# A nanobody against the helical face of UPF0102 protein NOR51B_33

The surface this nanobody covers on UPF0102 protein NOR51B_33, from Cellvibrionales, is built from helices and neighbouring loops. It offers phenylalanine rings beside a charged arginine, a nonpolar stretch of alanine and methionine, and exposed backbone available for hydrogen bonding. All structures and binding outcomes here are computed, not measured.

Target sequence: MRSEGNQWEIKAASFLRGHGLTIIVQNFTCPFGEIDLIGDDQGVIVFVEVRKRKRSRFGNAASSVGRAKQKKIIRSAAFYLQQHGAMADTHCRFDVIAYDVGADDPDTPKWLRSAFSANAMAHGYQTQ

Starting binder sequence: EVQLVESGGGLVQAGGSLRLSCVASGITGGLDVAAWYRQPPGNERDWVATIIEGITNYADSVKGRFTVSRDNAKNTLYLQMNSLEPEDTATYYCWDLLRRIWGQGTLVTVSS

Predicted starting complex, target first:
Amino acid sequence: MRSEGNQWEIKAASFLRGHGLTIIVQNFTCPFGEIDLIGDDQGVIVFVEVRKRKRSRFGNAASSVGRAKQKKIIRSAAFYLQQHGAMADTHCRFDVIAYDVGADDPDTPKWLRSAFSANAMAHGYQTQ
Amino acid sequence: EVQLVESGGGLVQAGGSLRLSCVASGITGGLDVAAWYRQPPGNERDWVATIIEGITNYADSVKGRFTVSRDNAKNTLYLQMNSLEPEDTATYYCWDLLRRIWGQGTLVTVSS
């Protein structure tokens, strides 16, 4: 059965616009992977992963993005920034928008700002 | 401790060639997402070239003359610079995107 992931990305884009982000790109694709949304938050480039939360027997936090996925997103972001000629000087962050399809209000996501970073030392200090 | 050390800079006449090296120590697999920048005397750092897992891109000013490559066995990033011009005179820096670490730089001087 195919996923309908695009509807959640469209909802996330509308949510982020309502909170002041300019959406630059949706569904950015490159040789290293994909980025769901790229936005601009007052001069900071925001790379956004949109997640549809499943019921979890593990108590899995909606904010958690595995290290392998984080690495793909970071490499894809590097590719994006290189195309715009500002890799080292560009302020950026990596956010997660998480939807809980089993919740009473499934249209309101959790917005996890700076959910992970390109700096491996800072990665483990994110609070849920 | 992670360190990047550039080498291979020097004085060269216009039209000449140099090969710069950047060695990453303290980690395995460093420089798989990396770049070269340069800072001409009295100016800001300018992007030169990027390598992301074998895919390369170059600034227009160096395209066709410079080649970036990586030797995985030596954990070393290279910049081969051909057909050098006086405008290429700069301190050249290696940059590791994932760790946001600069090297100390190596000076290239191209005389006319």

Residues are numbered sequentially along each chain, without an antibody numbering scheme. In the binder's CDR2 loop, I52 rests against target F32, A78 and F79, while binder E53 forms a salt bridge with target R75. In CDR3, binder L97 meets target A78 and M87. Binder Y37, W95 and W102 surround target A88.

Each mutant is built on, and compared with, the incumbent, meaning the best design so far.

## Around the target's arginine and phenylalanines

With E53R/I55V, the binder is predicted to bind the target less avidly. In the starting design, binder E53 pairs with target R75 and binder I55 touches target F32. The mutant cannot be placed reliably, so its contacts are unknown. Repulsion between arginines and the shorter reach of valine are both plausible costs. The starting design remains the incumbent.

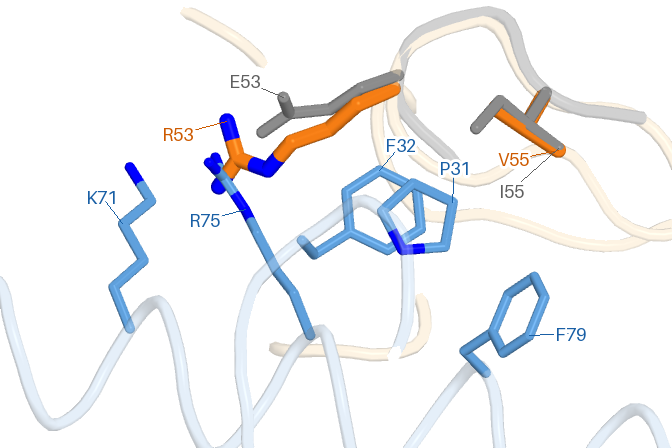
E53R/I55V is laid onto the earlier design's pose, with old side chains in gray, new ones in orange and target residues, including F32, R75 and F79, in blue. Throughout, dashed lines are the polar contacts of just the one model drawn; the description keeps to bonds found in a majority of the models.

After D32E/I55Y, the binder is expected to bind far tighter. Binder D32, in CDR1, only grazes target R75, whereas the longer glutamate forms a salt bridge with it. Binder Y55 keeps the contact with target F32 and adds F79, bringing aromatic rings together. Either substitution could supply the gain, and both are carried forward in the new incumbent.

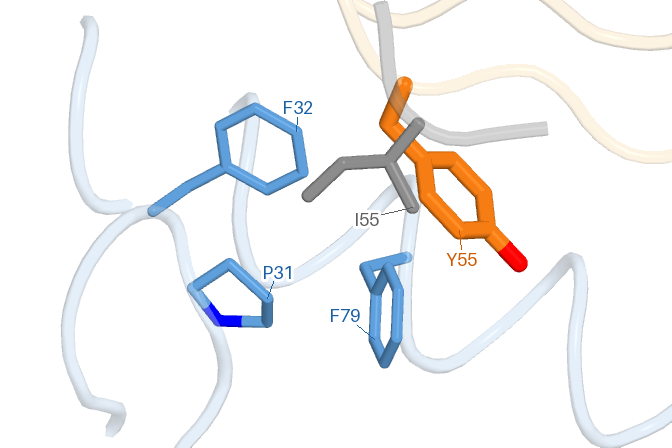
I55Y is shown beside target P31, F32 and F79.

## CDR3 and its neighbours

Introduced into the binder, W95F/R100W gives a predicted affinity that is severely compromised. In the incumbent, binder W95 lies against target A88. Binder R100 hydrogen-bonds to the backbone of target T90 and, through its own backbone, to target N119. No dependable arrangement emerges for the mutant. A smaller ring at 95 may cover less surface, and a rigid tryptophan at 100 may fail to reproduce arginine's side-chain bond. Neither substitution is kept.

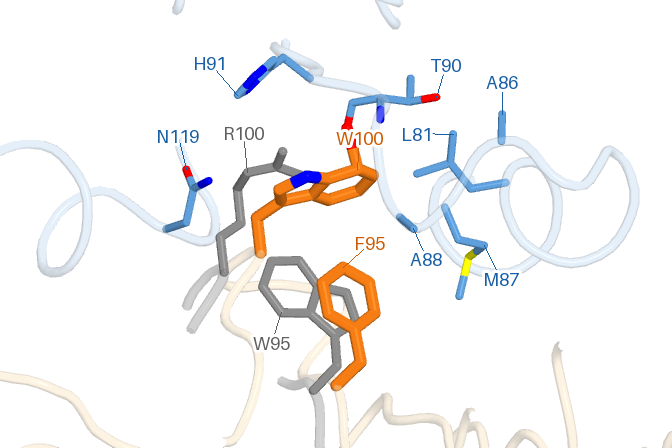
W95F/R100W is shown with target M87, A88, T90 and N119.

Introducing T50I/L97E into the binder decreases its computed affinity, and the pair is dropped. Binder I50 still touches target Q82, but lacks threonine's hydrogen bond to it and its contact with target M87. Where binder L97 meets target A78 and M87, glutamate only skims A78 and L81, nonpolar surroundings that probably suit a charge poorly. The binder also shifts: its Y37 loses a hydrogen bond to the backbone of target A88 as its R100 gains one, and its L98 loses a backbone bond with target N119.

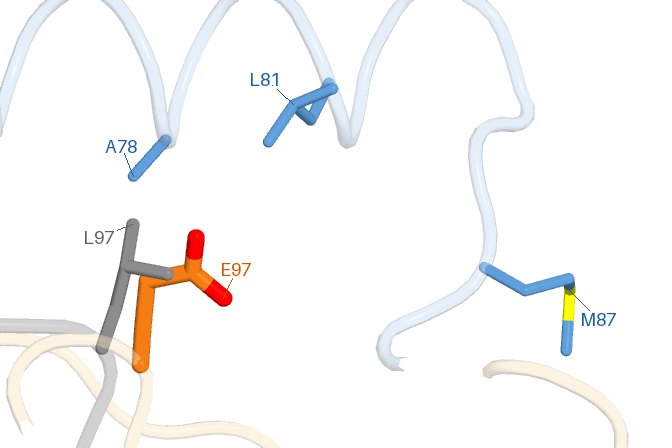
L97E is shown among target A78, L81 and M87.

According to the structural model, E53Y/R100I greatly decreases binding to the target. Tyrosine cannot make binder E53's salt bridge with target R75, nor can isoleucine make binder R100's side-chain bond to the backbone of target T90. Removing polar anchors at separate sites could explain the result, though the mutant's placement is too uncertain to confirm it. The incumbent stands.

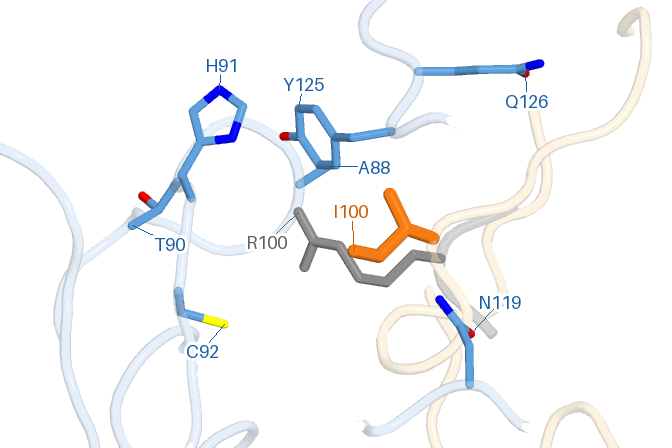
R100I is laid onto the earlier design's pose near target T90, H91 and N119.

## Across CDR1 and CDR2

With V33I/R99A, the modelled binder may well bind the target more avidly. Binder V33 only brushes target R75, A78 and M87, while isoleucine, a carbon larger, settles against R75 and M87. Binder A99 has no lasting contact, whereas the backbone of R99 bonds to target N119. The pose moves, drawing binder W47 away from target Q82 and binder L97 away from target A78 and M87. Better filling at 33 may outweigh these losses, but its effect is not isolated. Both substitutions enter the incumbent.

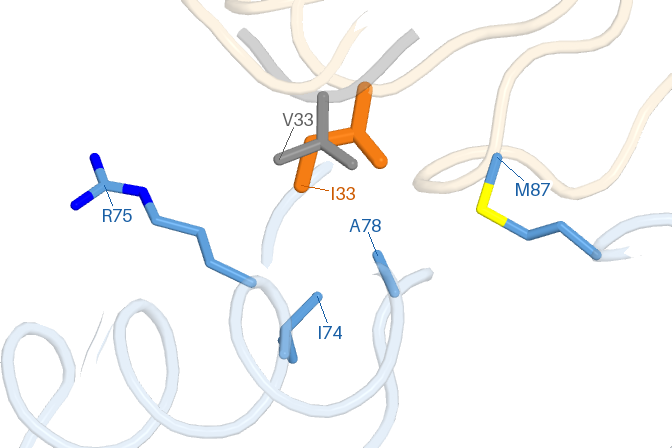
V33I is shown with target I74, R75, A78 and M87.

After N57D, the binder is predicted to bind about as before. Aspartate keeps asparagine's hydrogen bond to target Q82, presumably because either can accept one from glutamine. Binder W47 and T50 gain interactions with target Q82, and binder E53 with target F32, without a clear net benefit. The incumbent keeps N57.

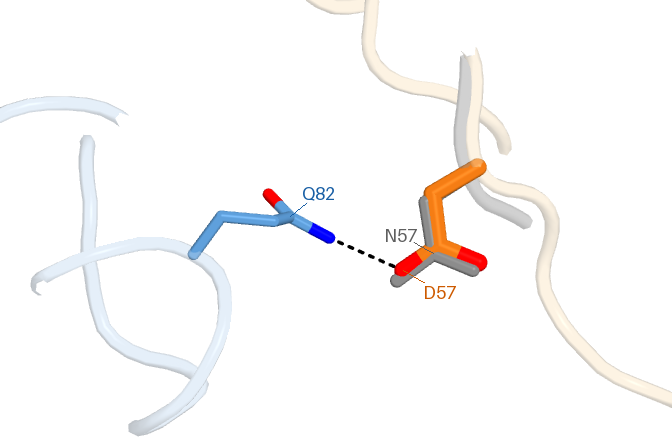
N57D is shown next to target Q82.

Introduced into the binder, E53W sharply lowers the computed affinity and is rejected. Tryptophan lies along target K71 and R75, but the salt bridge is gone, as is binder N57's hydrogen bond to target Q82. This single substitution suggests that added surface contact cannot replace a negative charge beside these basic residues.

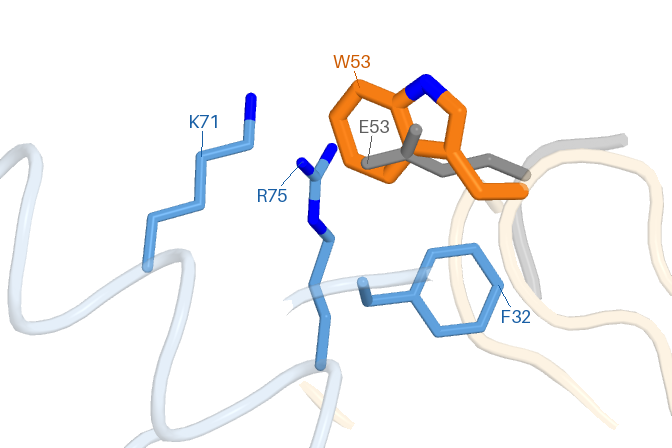
E53W is shown with target F32, K71 and R75.

Introducing G26R/T28S leaves the binder's predicted affinity essentially unchanged. In CDR1, binder G26 has no stable contact, and arginine only glances off target A122, Y125 and Q126. Binder S28 meets target Y125 as threonine does. Although binder L97 regains target A78 and M87, the substituted residues themselves seem to add little, and they are not retained.

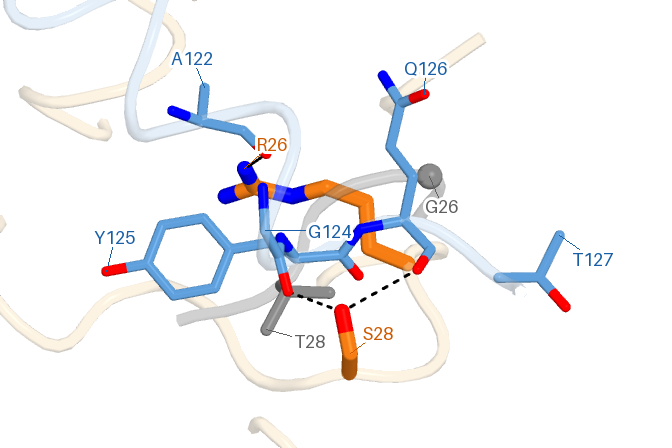
G26R/T28S is shown near target A122, Y125 and Q126.

According to the structural model, A34I decreases binding to the target. Binder A34 lightly touches target M87, while isoleucine makes no consistent target contact. Elsewhere, binder E32 re-forms a salt bridge with target R75, and binder I33 and L97 reach target A78. These gains do not explain the decline; the larger residue may crowd the binder's own structure. Alanine stays.

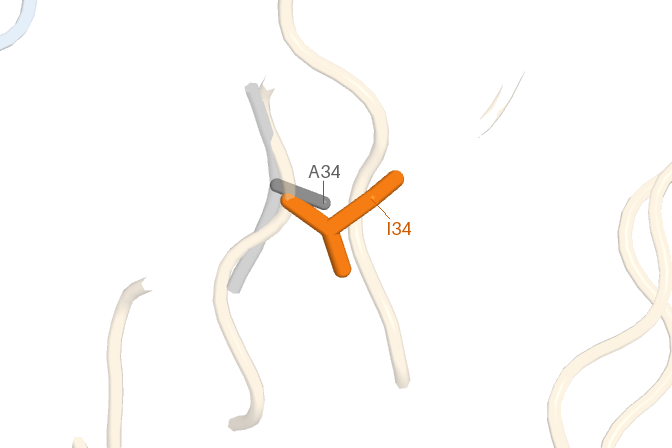
A34I is shown with no target residue close enough to draw.

With I52L, the binder is expected to bind far less avidly. Leucine keeps target F32 and F79 but loses A78. Across the interface, binder R100 loses its bond to the backbone of target T90, although it gains contact with target N119 and binder T50 and L97 gain target M87. Since leucine and isoleucine are isomers, side-chain shape probably matters here. The incumbent keeps I52.

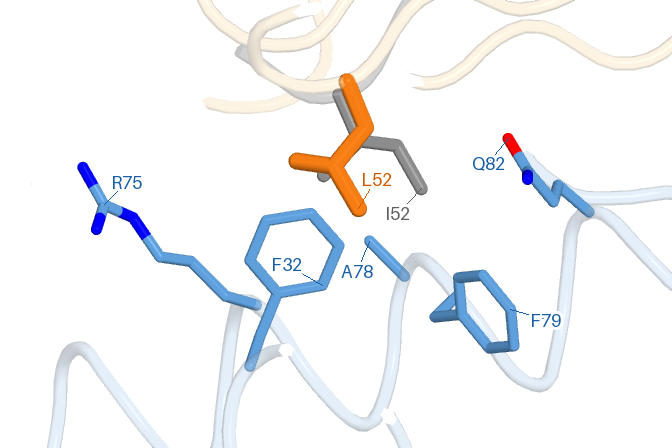
I52L is shown among target F32, A78 and F79.

After Y55K, the modelled binder likely binds much more loosely. Lysine reaches target F32 but gives up tyrosine's contact with F79, and binder N57 loses its bond to target Q82. A flexible, charged chain appears to be a poor replacement for a ring against phenylalanines, and Y55 is retained.

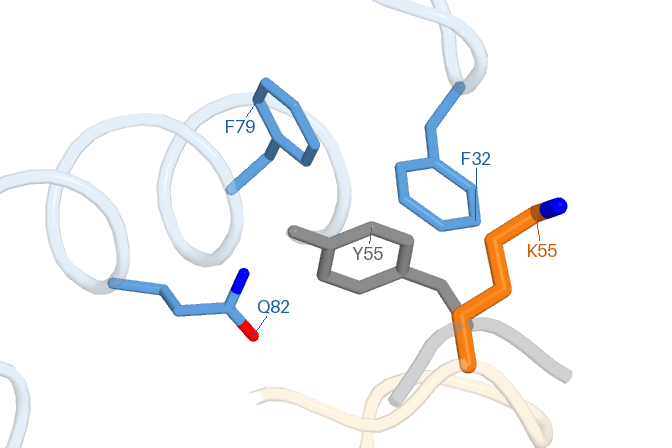
Y55K is shown with target F32, F79 and Q82.

Introduced into the binder, I52L/E53M gives a predicted affinity that is badly compromised. Here binder L52 keeps target F32, A78 and F79, so losing A78 is not an inevitable result of leucine. Binder M53 lies against target F32 and R75 without a salt bridge, and binder N57 again loses its bond to target Q82. The missing charge is a reasonable suspect, but I52L also fares poorly alone. The pair is discarded.

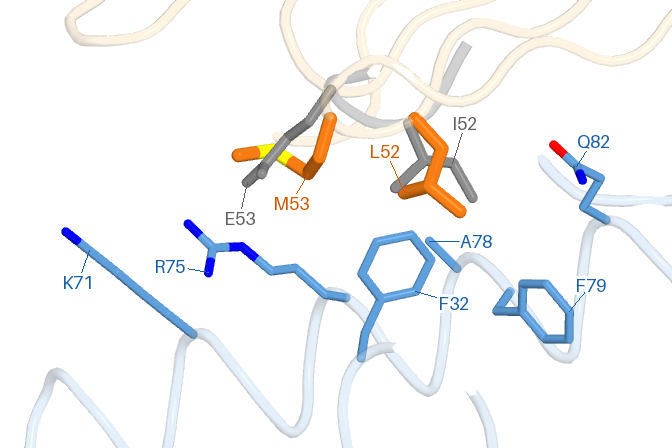
I52L/E53M is shown with target F32, R75, A78 and F79.

## Around the target's M87

Introducing L97V into the binder decreases its computed affinity. The incumbent's L97 sits loosely near target I74, A78 and A118. Valine contacts target M87 instead, and binder Y37 loses its hydrogen bond to the backbone of target A88. The shorter side chain may fill this space less well, and it is not adopted.

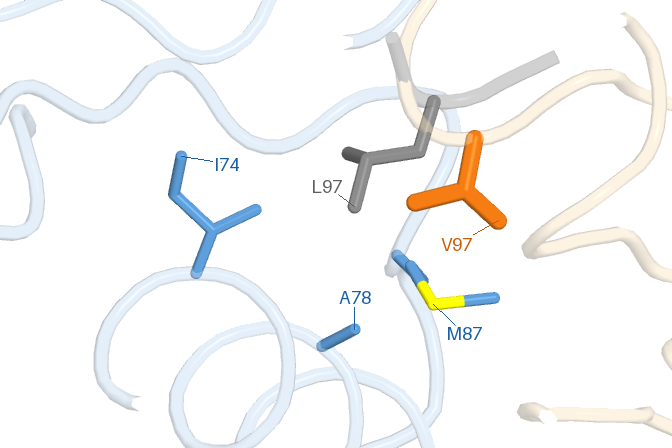
L97V is shown with target I74, A78 and M87.

According to the structural model, T50L decreases binding to the target. Leucine keeps threonine's contact with target Q82 and adds M87. Binder W47 also reaches target Q82, but binder N57 no longer hydrogen-bonds to it. Nonpolar bulk may disturb the glutamine's polar surroundings, an idea that also fits T50I/L97E. Threonine stays.

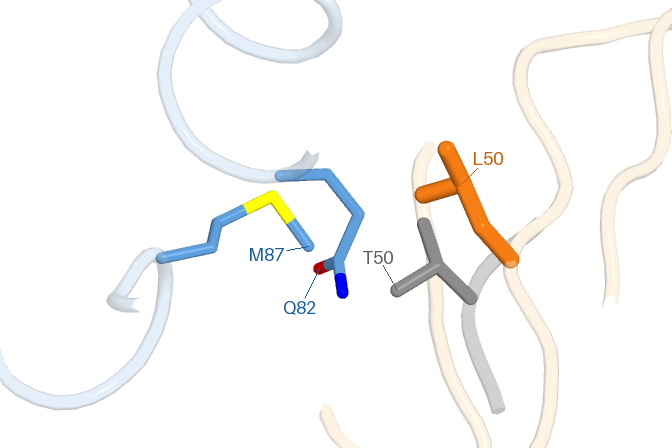
T50L is shown beside target Q82 and M87.

## The aromatic patch and the target's outer loops

With Y55A/R100L, the binder is predicted to bind far less avidly. Alanine removes the ring that covers target F32 and F79, and leucine removes the group that bonds to the backbone of target T90. The mutant has no trustworthy bound structure, and the two costs cannot be separated. The incumbent is unchanged.

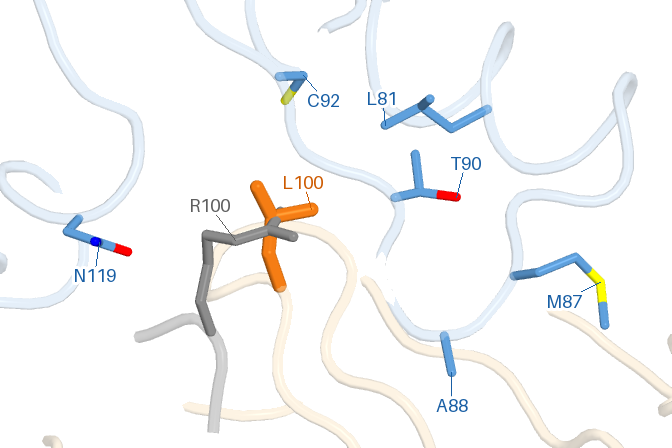
R100L is shown with target A88, T90, C92 and N119.

After I52V/R100I, the binder is expected to bind more loosely. Binder V52 keeps target F32 and A78 but trades F79 for Q82. Binder I100 leans on target N119 in place of arginine's bond to target T90, and binder N57 loses its bond to target Q82. New contacts from binder I33, W47 and E53, to target A78, G85 and F32 respectively, apparently do not compensate. Neither substitution is carried forward.

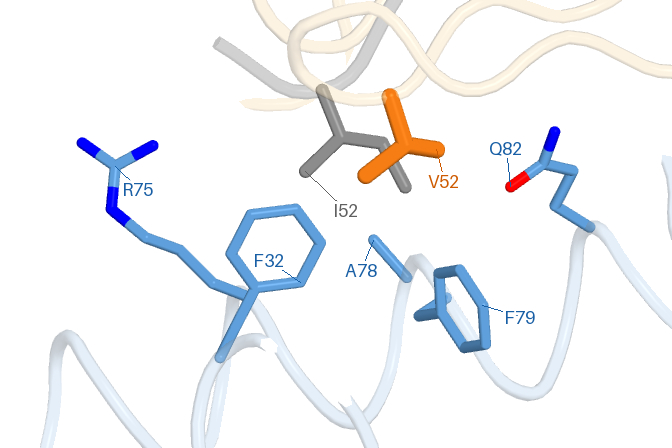
I52V is shown with target F32, A78, F79 and Q82.

Introduced into the binder, T28L/A99H gives a computed affinity that is roughly conserved. Binder L28 gives up threonine's contact with target Y125, while binder H99 reaches target A122, which alanine does not. The changes may cancel, or both may matter little. The incumbent remains.

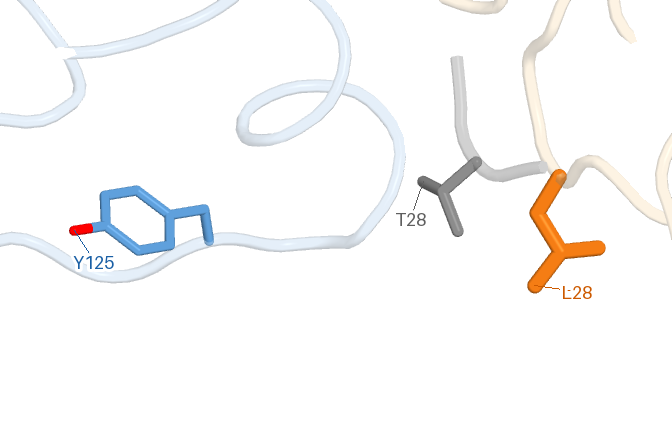
T28L is shown near target Y125.

## The nonpolar patch beside the target's A78

Introducing L97F into the binder increases its predicted affinity for the target. Where leucine only brushes target I74, A78 and A118, phenylalanine sits firmly against I74, A78, L81 and M87. The broad ring probably fills a nonpolar space that leucine leaves partly empty, consistent with the poorer outcomes of mutants carrying valine or glutamate here. This mutant becomes the incumbent.

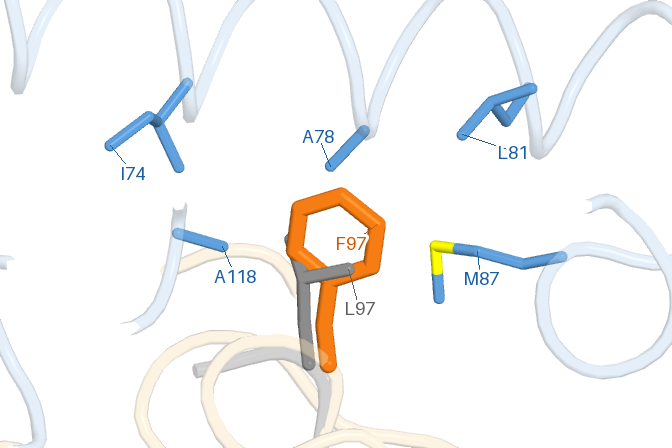
L97F is shown among target I74, A78, L81, M87 and A118.

## The whole interface

The best design carries D32E/V33I/I55Y/L97F. It is predicted to bind far better than the starting design, and its interface is modelled with confidence.

Final binder sequence: EVQLVESGGGLVQAGGSLRLSCVASGITGGLEIAAWYRQPPGNERDWVATIIEGYTNYADSVKGRFTVSRDNAKNTLYLQMNSLEPEDTATYYCWDFLARIWGQGTLVTVSS

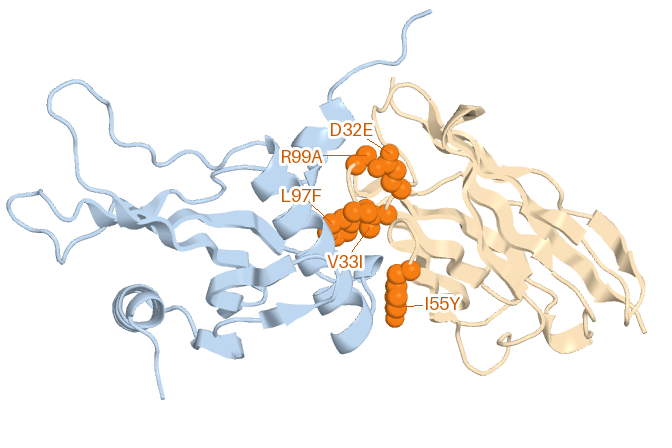
The final complex is shown with the target in pale blue, the binder in pale orange and side chains that differ from the start as orange spheres.

The predictions favor a closely fitted nonpolar core: phenylalanine at binder 97 against target I74, A78, L81 and M87, isoleucine at binder 52 against target F32, A78 and F79, and tyrosine at binder 55 against the same phenylalanines. Binder I33 adjoins this core, although it is introduced only together with another substitution. Binder Y37, W95 and W102 enclose target A88.

Around the core, they favor glutamate at binder 53 to pair with target R75 and, on evidence from double mutants alone, arginine at binder 100 to reach the backbone of target T90. The case for binder E32 is less certain, since its salt bridge does not persist in the final model. Binder positions 26, 28, 57 and 99 tolerate the substitutions tried.

The predictions disfavor removing the charge at binder 53, replacing the ring at 55, reshaping 52, placing a small or charged residue at 97, and adding nonpolar bulk at 34 or 50. Several such mutants gain contacts and still fare worse, so the shape and charge of a side chain appear to matter more than how much of the target it touches.